Mutations in an antibody Fv against a SnoaL-like domain-containing protein

Target, SnoaL-like domain-containing protein: MSLYAKIKAAEDSRDVDAYLACLHDDFVFVRHQSGTEVTKAEWAPTVTAMMESSALEISKQRCLYENDDIMIEHQFMKFADGTSEAVLVVNHIKDGKIIRVETGATPIK

Starting Fv, with heavy chain (HC) and light chain (LC) each numbered sequentially: VH: QVQLQQPGAELVKPGASVKLSCKASGYTRKAYFDNWVKQRPGQGLEWIGNVYSRFNAINYNEKFKNKATLTVDTSSSTAYMQLSSLTSDDSAFYYCVRSVGLFPIYWGQGTLVTVSA VL: EIVMTQAAPSVPVTPGESVSISCRSSKSYRLDAFFDFINWFLQRPGQSPQLLIYRKSQIASGVPDRFSGSGSETAFTLRTSRVEAEDVGVYYCMQNFLVPATFGSGTKLELK

Here is the predicted structure of the unmutated complex.
Amino acid sequence: MSLYAKIKAAEDSRDVDAYLACLHDDFVFVRHQSGTEVTKAEWAPTVTAMMESSALEISKQRCLYENDDIMIEHQFMKFADGTSEAVLVVNHIKDGKIIRVETGATPIK
Amino acid sequence: QVQLQQPGAELVKPGASVKLSCKASGYTRKAYFDNWVKQRPGQGLEWIGNVYSRFNAINYNEKFKNKATLTVDTSSSTAYMQLSSLTSDDSAFYYCVRSVGLFPIYWGQGTLVTVSA
Amino acid sequence: EIVMTQAAPSVPVTPGESVSISCRSSKSYRLDAFFDFINWFLQRPGQSPQLLIYRKSQIASGVPDRFSGSGSETAFTLRTSRVEAEDVGVYYCMQNFLVPATFGSGTKLELK
């Protein structure tokens, strides 16, 4: 099963533990506005809150490219405040796990 | 109903260590975040750190990184915080807080630590 | 570190009155289009804090619906309608999106 398929299955079932198991121990999430890096330990409570909330919606998620080093996906996200974004997600892979995430997002009016 | 049980008080000497416990009952999820919060009498609240039980993910407030050591025992659903090299500045209530993700719903009643020469 | 500022240390109120309590963060943290992770607590005399509001506007289980939360960017408000005697205590805002999690200094609600 590809890493994309594992991530999508975890997200679709809202299985936080399955999602976190796909992350490398040295995982960082890069906030694109500030450049701040969020560690796996810091990310875990945030992603738990996101995945257990019905107010966040992901649609039209697709894998644009995947190999052993990188997985790129595009999706639409609707947030609890009613705003929406088109989101490009770049996942860097090490040892079959996501080690670094970078995003670009475009607001949808 | 979820309850977090903490001892009411600990009297300790300066320079010693103390290990505070927080036992959860009624919580049925396998994974949880246990947080610790300090409150000096009549004062505000300070977050010390947390532990995610599943992956040994630990976050410390840098202010407490050399003071507090956080652990969990998942088999007994008990969180622990060890405070080392105690001084009078460490005299406070210490609350354990079990969060559902970022929702700090469940609070213990607090342990009053008194550091007395 | 995000500083949470509650400018009013106390607010005197008459029973039955509506009241608002303000909290400001030193930065906006709506980075990456997630939630506003602002929580509100009430600490009644001699008790541990009780969660009232999470994610800015969600009422915690068992909390009366006269409590509400709102805000955006760096400015957040807790509101309660028809203040009752049980609402006396210190109100704290908290952010827990960025490590370290931080609390406001508290606002004491006092009946007059």

All structures and binding effects here are computed, and none has been measured.

1. Once R to K at HC position 54, F to L at HC position 55 and D to E at LC position 32 are introduced, the predicted interaction is severely undermined. In the starting design, HC R54 forms a salt bridge with target D17, HC F55 lies against target L20 and A21, and LC D32 touches target R31. The mutant cannot be placed reliably on the target, and no single mutation can be blamed. The starting design remains the baseline.

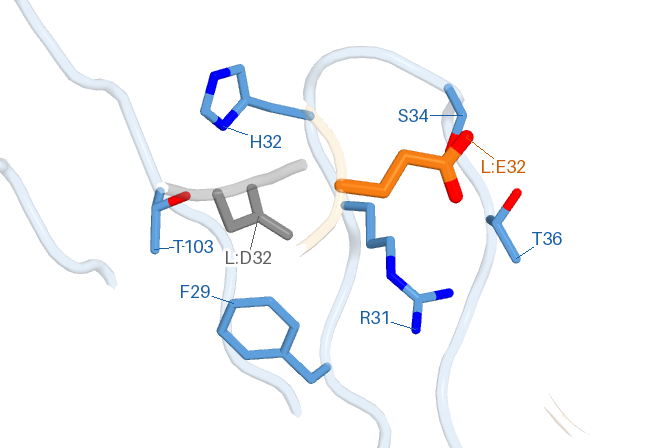
D to E at LC position 32, laid onto the earlier pose near target R31, H32 and S34, with the old side chain gray, the new one orange and target residues blue. Here and below, any dashes link polar atoms that lie close in one sampled model; the text counts only contacts that most of the models share.

2. As far as binding goes, D to E at LC position 32 with L to E at LC position 98 is predicted to be beneficial. LC E32 keeps the contact with target R31 and adds hydrogen bonds to the target's Q33 and S34 backbone and S34 side chain. Its extra methylene plausibly brings the carboxylate within reach of this loop. LC position 98, in CDR-L3, only shifts from grazing target R31 to grazing target E42, though its contribution is not isolated. This mutant becomes the baseline, and suggests that the HC mutations caused the trouble in mutant 1.

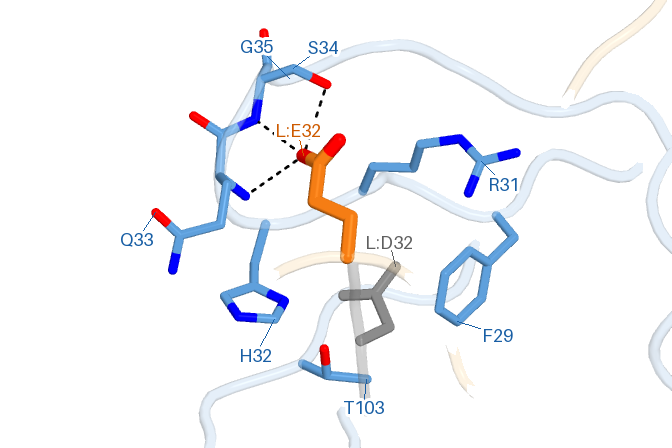
D to E at LC position 32, beside target R31, H32, Q33 and S34.

3. Owing to G to E at HC position 101, the modelled complex weakens sharply. This CDR-H3 glycine sits just off the target helix bearing P45, T48 and A49, and the mutant has no dependable pose. A long, charged side chain probably finds neither room nor a partner there. The baseline stands.

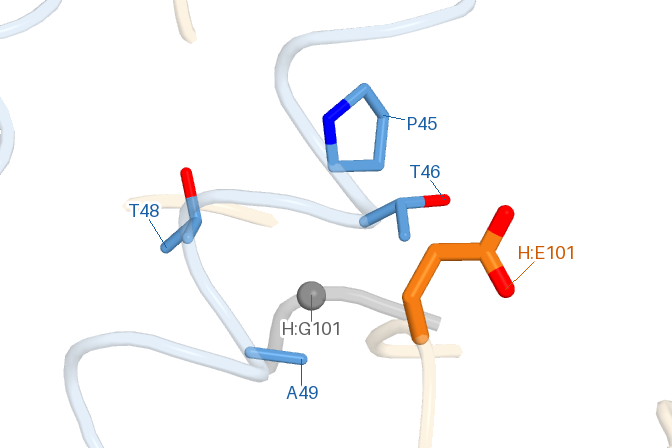
G to E at HC position 101, near target P45, T46, T48 and A49.

4. With F to Y at LC position 35 and R to G at LC position 55, the predicted interaction is greatly undermined. LC F35 rests on target A49, M50 and L56, whereas Y35 only skims the surface. LC G55 loses the arginine's faint contact with target S53 and A55. The added hydroxyl may suit the nonpolar patch poorly, but the two effects cannot be separated. Neither mutation is kept.

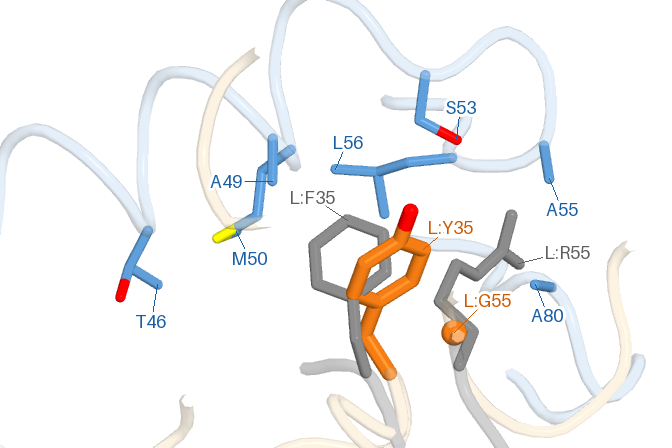
F to Y at LC position 35 and R to G at LC position 55, with target A49, M50, S53 and L56.

5. For binding, the combination of Y to F at HC position 52, I to W at HC position 58 and F to H at HC position 103 is predicted to be beneficial. HC F52 stays on target L20 but loses the hydrogen bond to target D17. HC W58 only brushes target A41, as the isoleucine does, and HC H103 gives up the contact with target A49. These contacts do not explain the gain, which may be indirect: LC F37 now meets target T46 and A49, and the LC L31 backbone bonds to target H32. All three mutations enter the baseline.

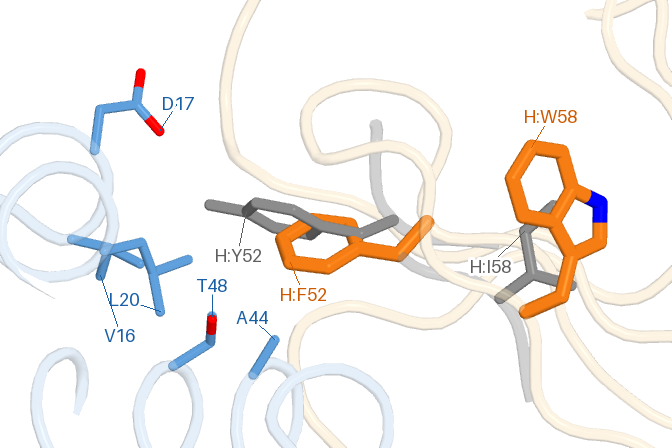
Y to F at HC position 52 and I to W at HC position 58, with target D17, L20 and A44.

6. Owing to F to R at LC position 37, the complex is predicted to weaken drastically. The baseline phenylalanine covers target T46 and A49, while the mutant yields no trustworthy pose. These small, uncharged residues likely offer nothing to offset the burial of a positive charge. LC F37 stays.

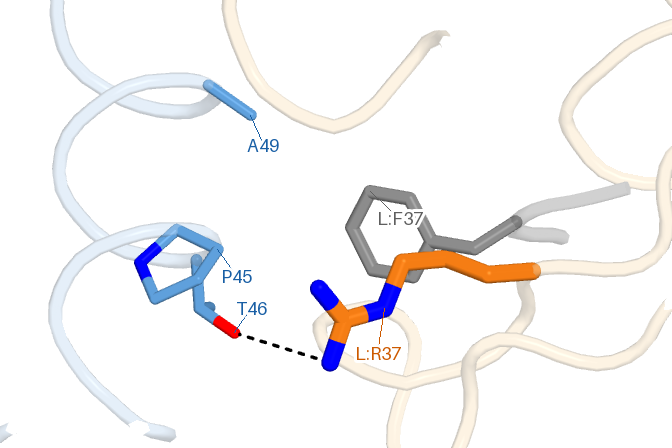
F to R at LC position 37, facing target P45, T46 and A49.

7. Once G to L at HC position 101, E to Y at LC position 32 and F to T at LC position 35 are made, the modelled interaction is severely undermined. The pose is too uncertain to assign new contacts. Crowding at HC position 101, loss of the LC E32 hydrogen bonds to target S34, and loss of the LC F35 ring from target M50, S53 and A80 could each contribute. The baseline is unchanged.

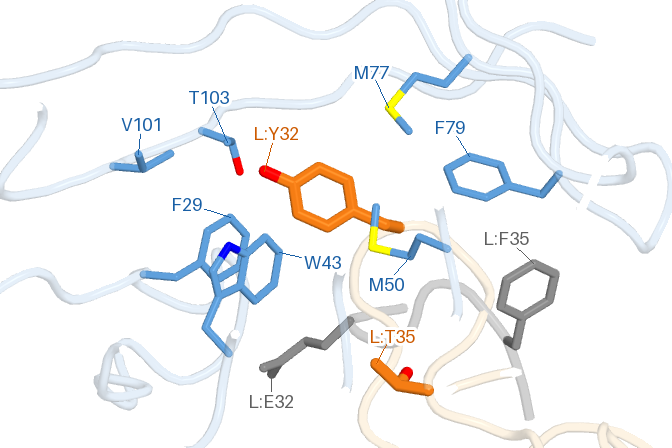
E to Y at LC position 32 and F to T at LC position 35, laid onto the earlier pose near target F29, W43, M50, M77 and F79.

8. As far as predicted binding goes, H to A at HC position 103 is detrimental. Neither residue touches the target consistently, so direct contacts do not account for the loss. The larger side chain may help support CDR-H3. HC H103 is retained.

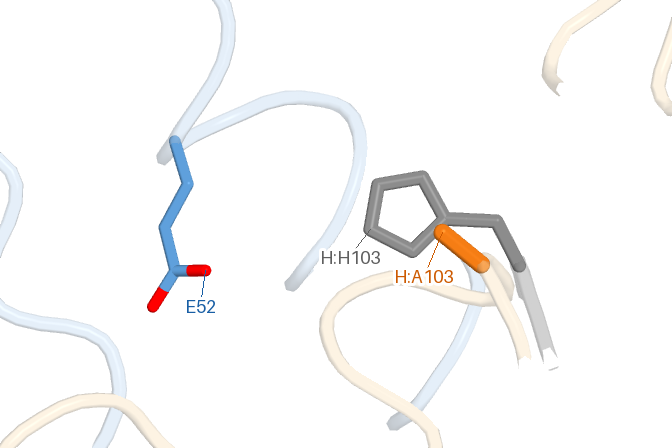
H to A at HC position 103, with target E52.

9. Owing to L to I at HC position 102, the computed complex weakens greatly. The leucine lies on target P45 and T46; the isoleucine keeps P45 but trades T46 for A49. HC F33 also comes off target T48, and LC F37 off target A49. Since the two side chains are isomers, branching next to the backbone probably spoils a close fit against the helix. The baseline keeps HC L102.

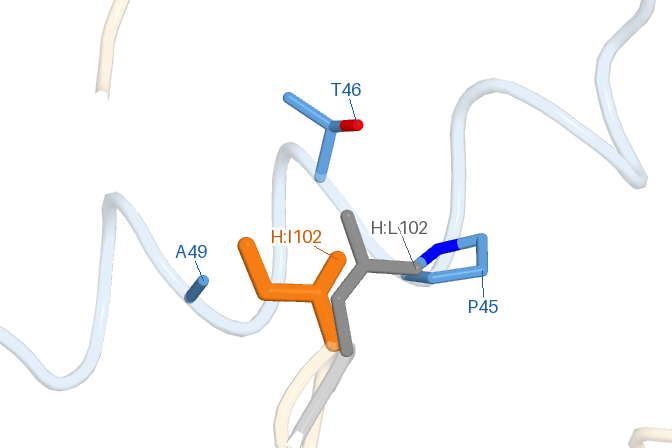
L to I at HC position 102, against target P45, T46 and A49.

10. After R to H at LC position 30, the predicted interaction is about as strong as in the baseline. This CDR-L1 arginine pairs with target D81 in the starting design, but has no lasting contact in the baseline, and neither does the histidine. There seems to be little here to lose. The mutation is not carried forward.

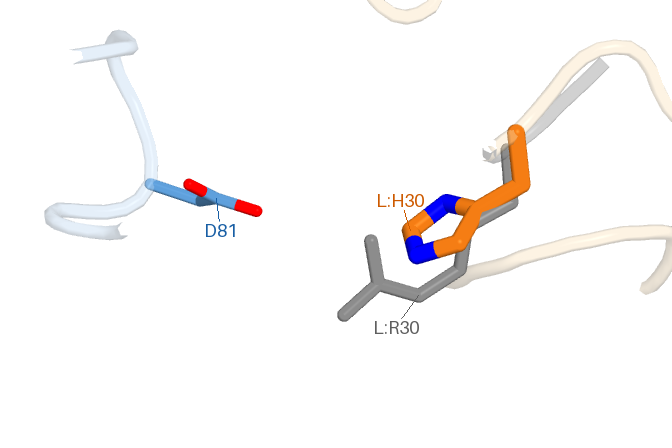
R to H at LC position 30, with target D81.

11. In terms of binding, F to Y at HC position 52 is predicted to be beneficial. The ring stays on target L20, the restored hydroxyl hydrogen-bonds to target D17, and HC R54 again lies against D17. Tyrosine appears to suit this boundary between nonpolar and acidic surface. The gain in mutant 5 therefore probably comes from HC W58, HC H103 or both. This mutant becomes the baseline.

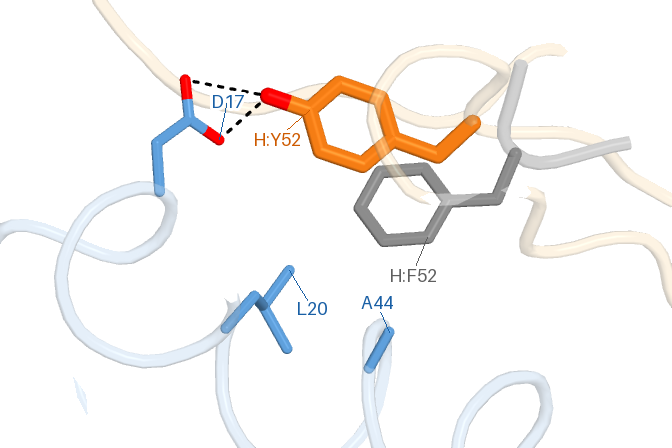
F to Y at HC position 52, beside target D17, L20 and A44.

12. Owing to A to L at HC position 57, the modelled complex strengthens. The CDR-H2 alanine touches only target A41, while the leucine also reaches target K40, plausibly using the nonpolar stem of the lysine. Elsewhere, LC E98 gains a salt bridge with target R31, and HC R54 packs less closely on target D17. HC L57 joins the baseline.

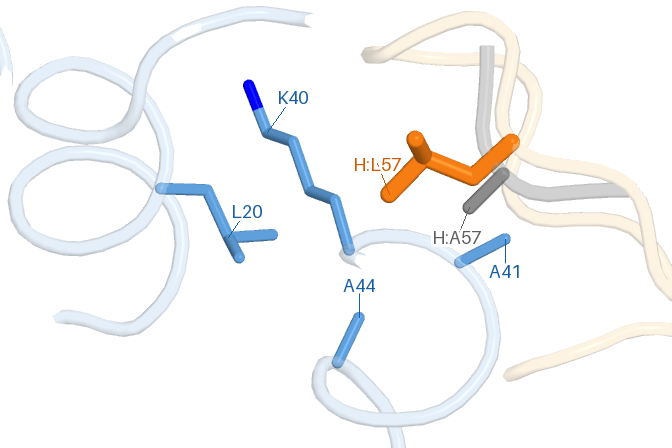
A to L at HC position 57, near target L20, K40, A41 and A44.

13. Once L to F at LC position 31 is made, the predicted interaction is essentially preserved. Both residues lie against target Q33 and hydrogen-bond to target H32 through their own backbone. That bond needs no particular side chain, and the ring finds no new partner. The baseline keeps LC L31.

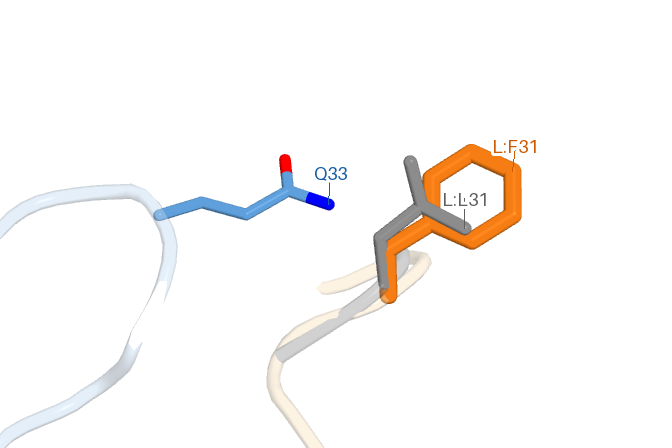
L to F at LC position 31, next to target Q33.

14. As far as binding goes, L to V at HC position 57 is expected to be detrimental. The valine touches target A41 and A44 but, like the original alanine, misses target K40. The salt bridges from HC K30 to target E52 and from LC E98 to target R31 also disappear, as does the LC L31 backbone bond to target H32. Reach seems to matter here as well as hydrophobicity. HC L57 stays.

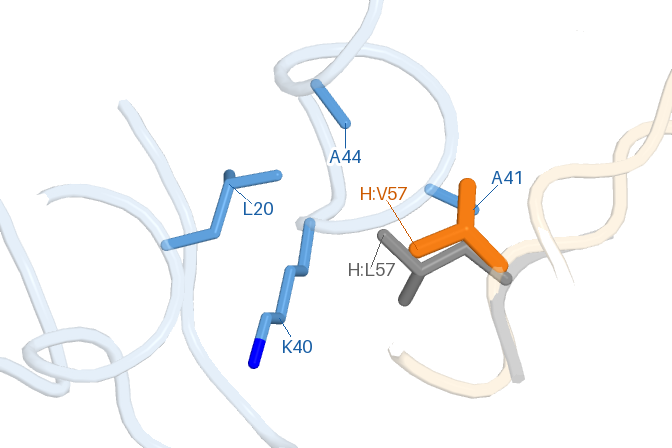
L to V at HC position 57, near target K40, A41 and A44.

15. With F to P at LC position 34, the predicted complex holds about as well as before. The phenylalanine sits among target F29, W43, M50 and M77, while the proline touches only M50. The contacts do not explain why so much packing can be spared, although proline might compensate by stiffening CDR-L1. The baseline keeps LC F34.

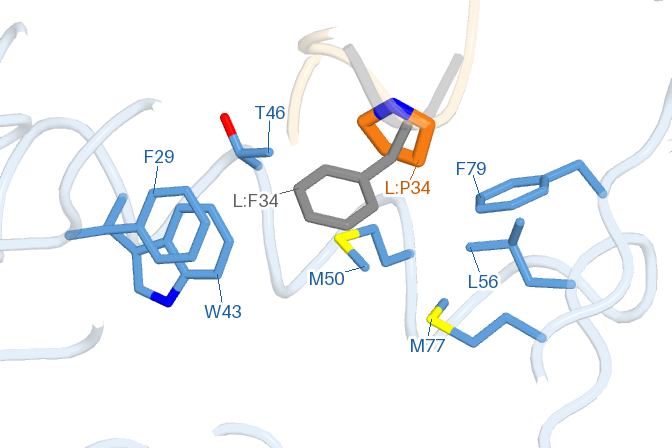
F to P at LC position 34, among target F29, W43, M50 and M77.

16. Once R to K at LC position 55 is made, the predicted interaction is undermined. The CDR-L2 arginine hydrogen-bonds to target S53, which the lysine scarcely reaches. HC V100 also loses contact with target E52, and LC L31 its backbone bond to target H32. The charge is unchanged, so arginine's length and hydrogen-bonding geometry are probably what count. LC R55 is retained.

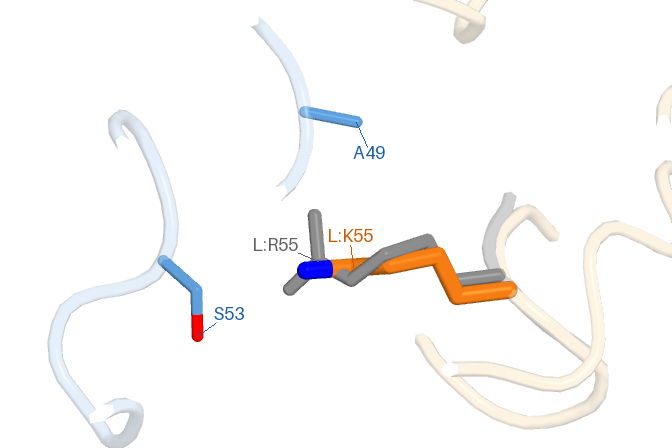
R to K at LC position 55, near target A49 and S53.

The best design is mutant 12, which is predicted to bind far better than the start. It carries A to L at HC position 57, I to W at HC position 58, F to H at HC position 103, D to E at LC position 32 and L to E at LC position 98.

Final Fv: VH: QVQLQQPGAELVKPGASVKLSCKASGYTRKAYFDNWVKQRPGQGLEWIGNVYSRFNLWNYNEKFKNKATLTVDTSSSTAYMQLSSLTSDDSAFYYCVRSVGLHPIYWGQGTLVTVSA VL: EIVMTQAAPSVPVTPGESVSISCRSSKSYRLEAFFDFINWFLQRPGQSPQLLIYRKSQIASGVPDRFSGSGSETAFTLRTSRVEAEDVGVYYCMQNFEVPATFGSGTKLELK

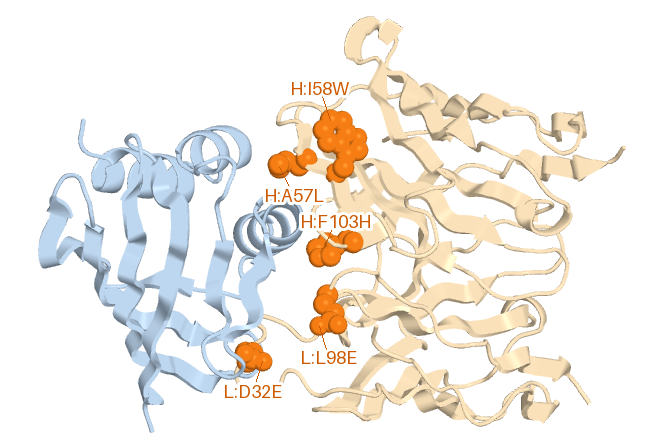
The final complex, with the target pale blue, the binder pale orange and side chains that differ from the start as orange spheres.

Against this target, the predictions favor close nonpolar packing along the helical stretch from K40 to M50. That means leucine at HC position 57 to reach target K40, leucine at HC position 102 on target P45 and T46, and phenylalanine at LC position 37 on target T46 and A49, with glycine kept at HC position 101. HC F33 and LC F35 add aromatic cover, though neither is tested alone.

Around this packing, the predictions favor polar groups of suitable reach: tyrosine at HC position 52 for target D17, which also pairs with HC R54, and arginine at LC position 55 for target S53. Glutamates at LC positions 32 and 98, favored as a pair, engage the target from R31 to S34. Histidine outperforms alanine at HC position 103 without steady contact, while LC positions 30, 31 and 34 each tolerate the one replacement tried. The changes to avoid, by these predictions, are charges facing the target's P45 to A49 surface, beta-branched substitutes for the two HC leucines, and lysine in place of LC R55.